Redesigning a nanobody against EthD

The target was the ethyl tert-butyl ether degradation protein EthD from Comamonadaceae, possibly just one domain of it: MTRYASMVLANPVPGREDAFNDWYTHVHIPDVLTIDGIVAATRYRLVAQRGGDPAIAGFSYLTIYEIETDDLRRVFRTLVARMGTALMPMSDAIAPERAFYDWEVLGPRVLADRAGVAAAAGARELPDAAVSEESA

The starting binder was a 118-residue nanobody: EVQLVESGGGLVQPGGSLRLSCAASDYISSFDYMGWYRQAPGKGREFVAAIYSDGDTEYADSVKGRFTISRDNSKNTVYLQMNSLRAEDTAVYYCAALRMRGNFGFYWGQGTQVTVSS

This is the structural model for those sequences.
Amino acid sequence: MTRYASMVLANPVPGREDAFNDWYTHVHIPDVLTIDGIVAATRYRLVAQRGGDPAIAGFSYLTIYEIETDDLRRVFRTLVARMGTALMPMSDAIAPERAFYDWEVLGPRVLADRAGVAAAAGARELPDAAVSEESA
Amino acid sequence: EVQLVESGGGLVQPGGSLRLSCAASDYISSFDYMGWYRQAPGKGREFVAAIYSDGDTEYADSVKGRFTISRDNSKNTVYLQMNSLRAEDTAVYYCAALRMRGNFGFYWGQGTQVTVSS
Repeated sequence: MTRYASMVLANPVPGREDAFNDWYTHVHIPDVLTIDGIVAATRYRLVAQRGGDPAIAGFSYLTIYEIETDDLRRVFRTLVARMGTALMPMSDAIAPERAFYDWEVLGPRVLADRAGVAAAAGARELPDAAVSEESA
Repeated sequence: EVQLVESGGGLVQPGGSLRLSCAASDYISSFDYMGWYRQAPGKGREFVAAIYSDGDTEYADSVKGRFTISRDNSKNTVYLQMNSLRAEDTAVYYCAALRMRGNFGFYWGQGTQVTVSS
């Protein structure tokens, strides 16, 4: 099976942010997670844009779905077939503009080495070179 | 604005056939997906059939082998041929279309009634 991240950018209808977030979190995400191959979802709110592509500017909310499948097309087709049915009721609080991107996972999640970072911060100058990175 | 208008519904006896049509106000080649859904009395709306931009089709298990979705781009119309109809097929049938490029839009028709009764 291949691992993917599916990125959905969206906005609430003006004045409907609470309804949008309530539906998305408590109704939509649980419904989406019933689709075989979608294994997790995480929602985000925009805090800052540090420059960037005008094409994705203007979205305040992001959802990332983690997907494990050998047929990504089937996952999308299942989602589309369920939208607007009793299995996946939609809300009038979500604005029509949306952006969708599917990404293939290139490797495992890499975690920070907090023990090494703490030791280096405690030493006045300790070049723990193998740890500090941005080398490339 | 996209408008979808269904037609072809009616009363038919079990075992009979009907053909539903869905006329679109925009070129159907601009949609990534078009499909048929239905809602029986007292039940939620459910998926029936889909045709994708590449021509692939998909069907709910309950209608496989009896229903056929097709399209005619020159008439801006999607069809649902329904054969071997059963009482369980009684529902309001809705056409739907999805456009992903440009502004996202999931559009619905107003529905056409299909009643299968002896």

The site covered a helical stretch of the target (R73, F76, R77, V80, A81), the loop after it (M83 to A86), and a strand bearing R98 and F100. The nanobody's CDR2 faced the helical arginines with Y52, D54 and D56, while framework residues Y37 and R45 hydrogen-bonded to the target's backbone. Y33 in CDR1 touched V80, and CDR3 supplied the hydrophobic L98, M100, F104 and F106. Numbering is sequential along each chain, not by an antibody scheme, and all changes are in the nanobody. Every structure and outcome here was computed, and none was measured at the bench.

Design 1 combined Y52F with F104L, and predicted binding was much weaker than at the start. Y52 had rested against the target's R77, and F104 against its R98 and F100. The variant could not be placed reliably, so neither the missing hydroxyl nor the missing ring could be singled out.

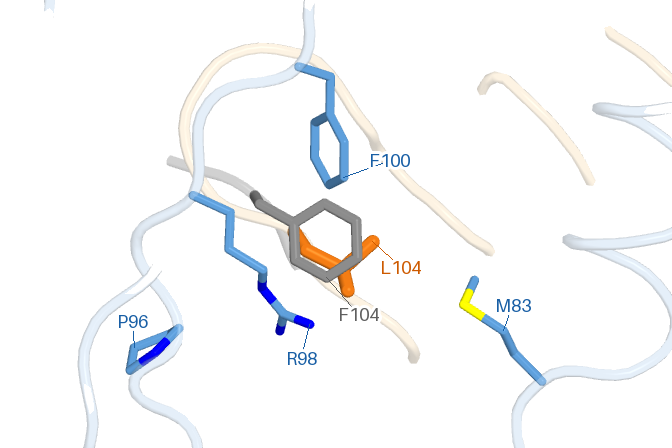
F104L near the target's M83, P96, R98 and F100, with the old side chain gray, the new one orange and the target blue. Dashes in these pictures mark polar contacts in a single prediction; only those that persist from model to model count as bonds in the text.

Design 2, Y52L with F104I, also underperformed badly in silico. It replaced both rings with aliphatic side chains and had no dependable pose. Flat rings can lie along an arginine, which may be why they suited R77 and R98.

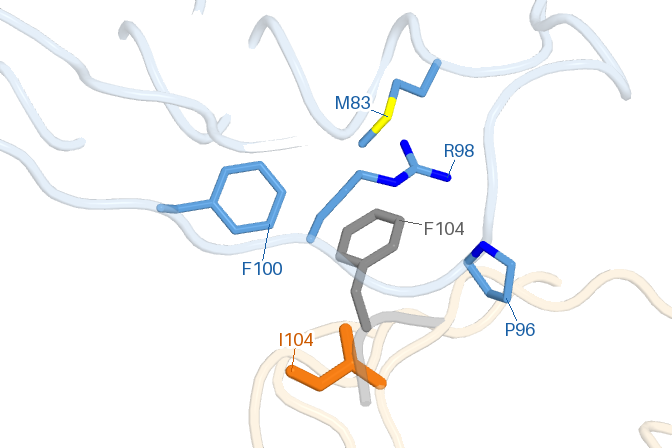
F104I, overlaid on the earlier pose, near the target's M83, R98 and F100.

Design 3 paired D54F with F104V, and predicted binding fell sharply. D54's salt bridges to the target's R73 and R77 vanished, and the phenylalanine found no steady partner. V104 still touched the target's R98 and F100, but the nanobody shifted: Y37 moved a hydrogen bond from V80 to R77, and R45 lost its backbone bond to A86. Removing an acid beside the arginines plausibly contributed.

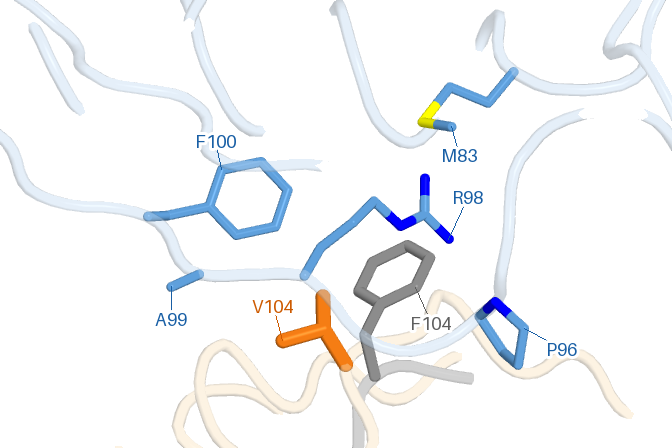
F104V beside the target's M83, R98 and F100.

Design 4 made Y33R and G105I, outperformed the start in silico, and became the working design. R33 touched the target's V80 as the tyrosine had. Glycine 105 had made no steady contact, whereas isoleucine packed against the target's E97. The nanobody's N103 now reached E97 too, and F104 added F76 and V80. The better-seated CDR3 apparently outweighed losing D54's bridge to R77 and M100's contact with the target's F100, though the credit could belong to either change.

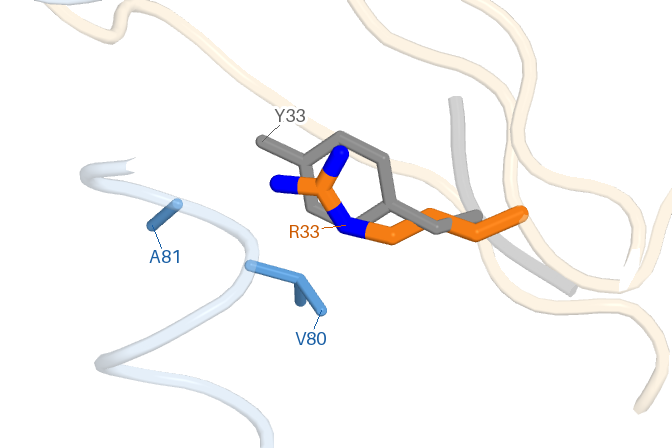
Y33R beside the target's V80 and A81.

With Y52F and N103F, design 5 had far weaker predicted binding than the working design. The old residues had touched the target's R77 and E97, respectively, and their replacements gave no trustworthy pose. Y52F was shared with design 1, hinting that the hydroxyl mattered.

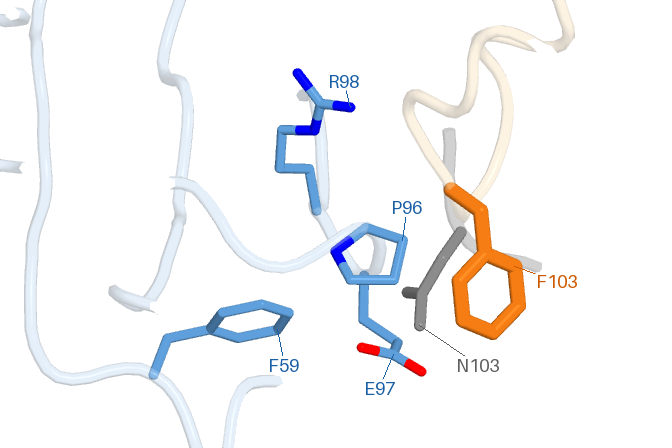
N103F near the target's F59, E97 and R98.

Design 6, F104Y with F106M, underperformed by a wide margin in silico. Y104 kept the target's M83, R98 and F100 but lost F76 and V80, perhaps because a hydroxyl fits poorly in that greasy patch. M106 only grazed V80 and M83, where F106 had packed on M83. The nanobody's M100, I105 and W108 lost contacts as well.

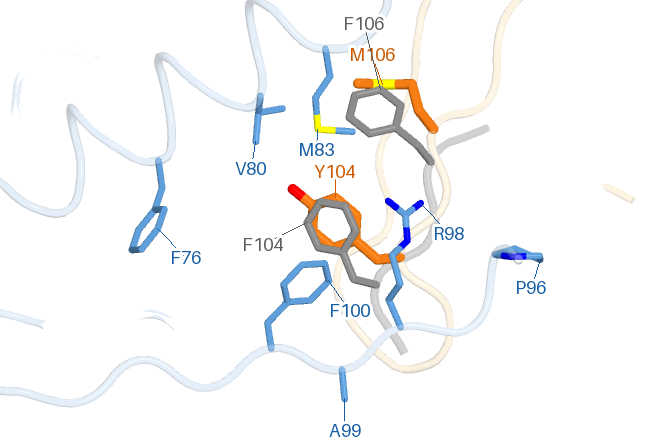
F104Y and F106M among the target's F76, V80, M83, R98 and F100.

Y52Q and I105K in design 7 made predicted binding much weaker. Glutamine removed the ring against the target's R77, and lysine replaced the branched side chain against E97. A lysine might have paired with that glutamate, but no credible pose emerged to show it.

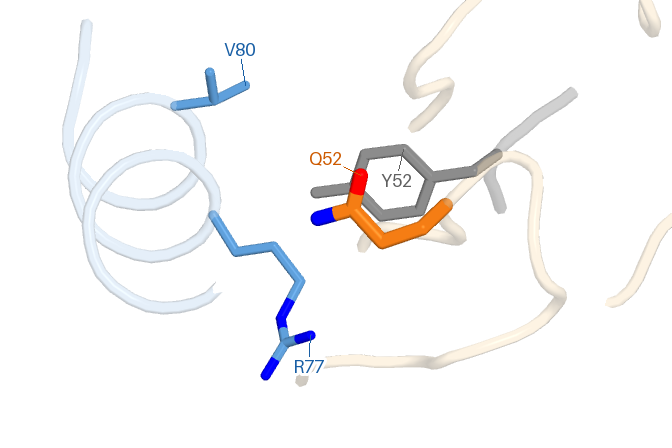
Y52Q near the target's R77 and V80.

Design 8 carried D56E, N103D, F104I and I105S, and fell far behind in silico. D56 had bridged the target's R73 and R77, and residues 103 to 105 had covered the surface from E97 to F76. The new pose was uncertain, but an acid beside E97 and the loss of hydrophobic bulk were both plausible costs.

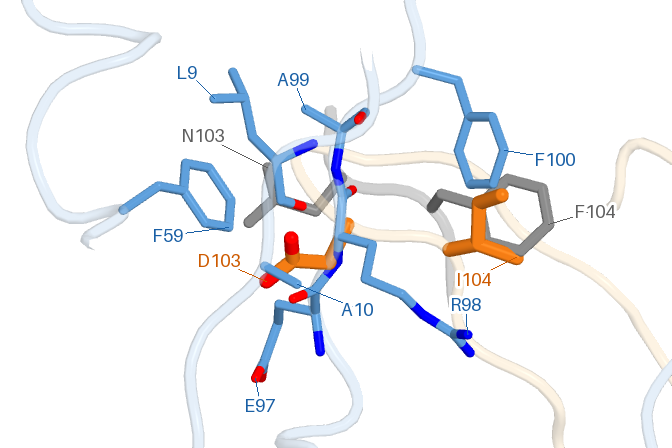
F104I and N103D, overlaid on the earlier pose, near the target's E97, R98 and F100.

Design 9 introduced E58D and F106V, and predicted binding dropped steeply. E58 had packed against the target's R77 and F106 against M83, and the shorter replacements hardly reached them. The nanobody's R45 also lost its hydrogen bond to G84. Side-chain length seemed to count at one or both positions.

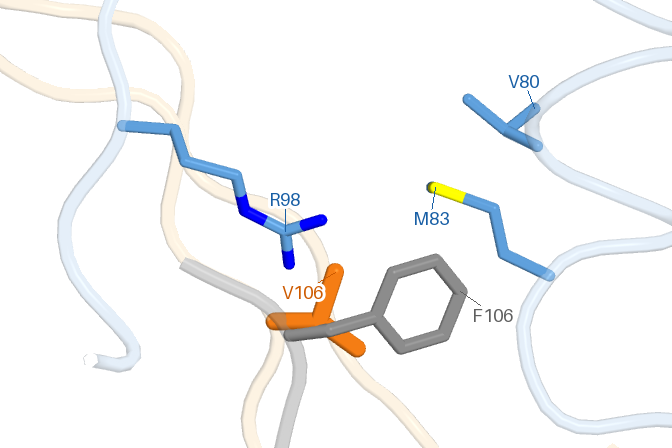
F106V near the target's V80, M83 and R98.

Design 10 brought M100L, G102P, N103R and F106M, and its stronger predicted binding made it the new working design. R103 kept the asparagine's contact with the target's E97, formed a salt bridge to it, and reached F59. L100 packed on F76 as methionine had. P102, like the glycine, made no steady contact, though it may have stiffened the loop. M106 gave up M83 and only brushed V80. No single change could be credited, but F106M was evidently tolerable here, casting more suspicion on F104Y in design 6.

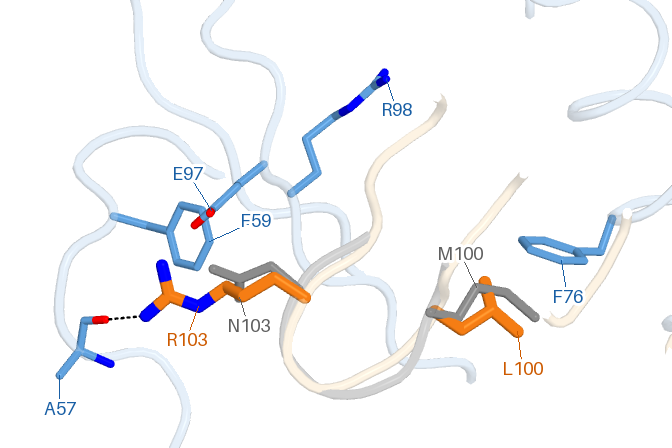
N103R and M100L with the target's F59, F76 and E97.

Design 11, D54L with E58R, heavily underperformed the new working design in silico. It removed the acid bridging the target's R73 and put a positive charge where E58 had touched R77. Repulsion was a reasonable guess, though there was no reliable pose to check.

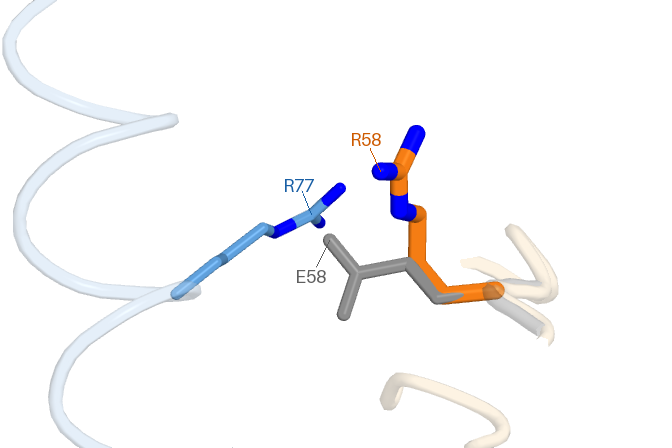
E58R, overlaid on the earlier pose, beside the target's R77.

Predicted binding was also far weaker for design 12, Y52F with D54E. These modest changes kept a ring for the target's R77 and an acid for R73, yet the nanobody could not be placed with confidence. The pattern again pointed to Y52's hydroxyl, although the longer acid may have contributed.

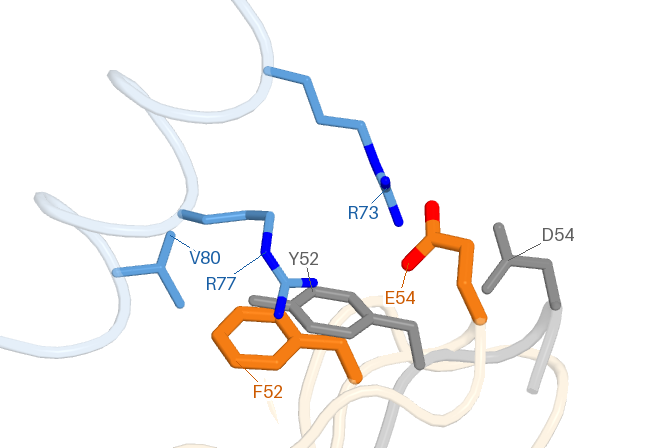
Y52F and D54E near the target's R73, R77 and V80.

Design 13 made D56E and R103V, with predicted binding about unchanged, so the working design stayed. E56 preserved the bridges to the target's R73 and R77. V103 still touched E97 but lost F59 and the salt bridge, suggesting that this charge pair was dispensable.

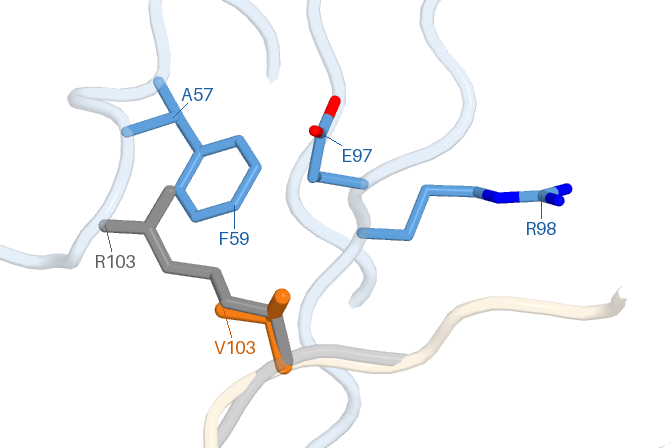
R103V near the target's F59, E97 and R98.

F104Y and M106P made design 14 underperform in silico. P106 traded a faint touch on the target's V80 for packing on P96. Y104 kept its backbone bond to R98 but, as in design 6, lost F76 and V80, which made the hydroxyl the likelier problem.

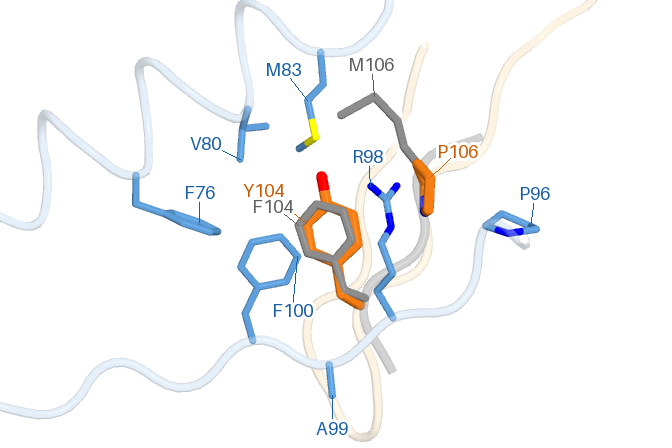
F104Y and M106P among the target's F76, V80, M83, P96 and R98.

Design 15, L100W with R103L, drew roughly level in silico and was not kept. W100 packed on the target's F76, like leucine before it. L103 lacked the salt bridge but touched F59, E97 and A99, so nonpolar packing could apparently stand in for the charge.

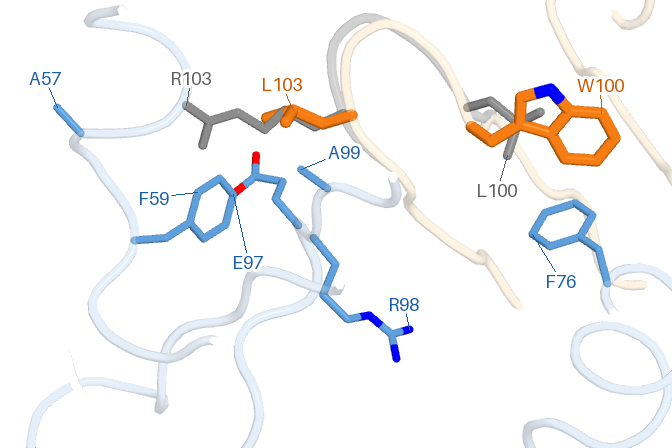
R103L and L100W with the target's F59, F76, E97 and A99.

Design 16 combined R33F, L100F, R103P and M106F, and predicted binding was much weaker. F33 kept the target's V80, and the new rings at 100 and 106 packed on it too, alongside F76 and M83, respectively. P103 lost F59 and the salt bridge but kept touching E97 and gained a backbone bond to R98. Meanwhile, the nanobody's E58 lost R77, and F104 lost F76 and V80. The added rings may have crowded F104 out.

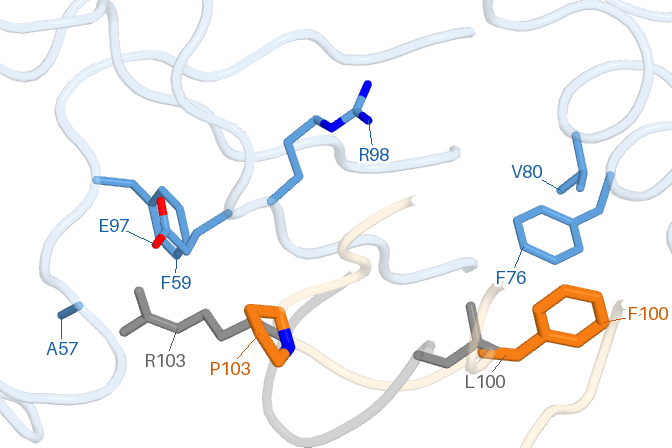
R103P and L100F with the target's F59, F76, V80, E97 and R98.

The best overall was design 10, which far outperformed the start in silico and had a confidently modelled interface. It carried Y33R, M100L, G102P, N103R, G105I and F106M: EVQLVESGGGLVQPGGSLRLSCAASDYISSFDRMGWYRQAPGKGREFVAAIYSDGDTEYADSVKGRFTISRDNSKNTVYLQMNSLRAEDTAVYYCAALRLRPRFIMYWGQGTQVTVSS

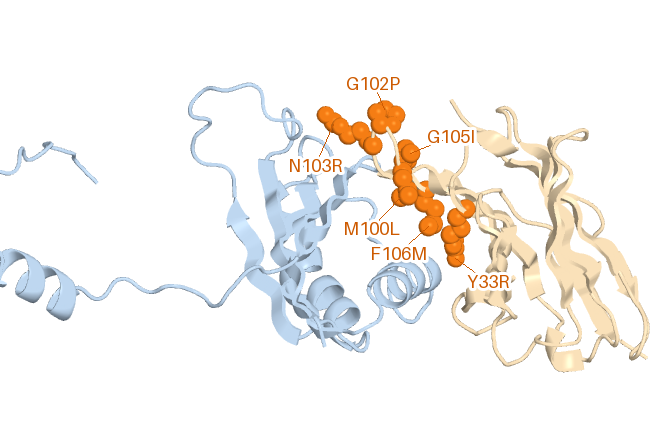
The final complex, with the target pale blue, the nanobody pale orange and the changed side chains as orange spheres.

Against this target, the predictions favored a phenylalanine at nanobody position 104, lying among the target's F76, V80, M83, R98 and F100. They favored tyrosine at 52 and acids at 54, 56 and 58 facing the target's R73 and R77, with glutamate apparently acceptable at 56. The nanobody's Y37 and R45 held the target's backbone, and isoleucine at 105 packed on E97. There was more freedom at 100, where methionine, leucine and tryptophan all met F76, and at 103, where arginine, valine and leucine all met E97.

The predictions argued against replacing the nanobody's Y52 or F104, even conservatively, against removing or shortening its CDR2 acids, and against piling rings around the target's V80. Every design changed several residues at once, so each of these position-by-position preferences remains an inference.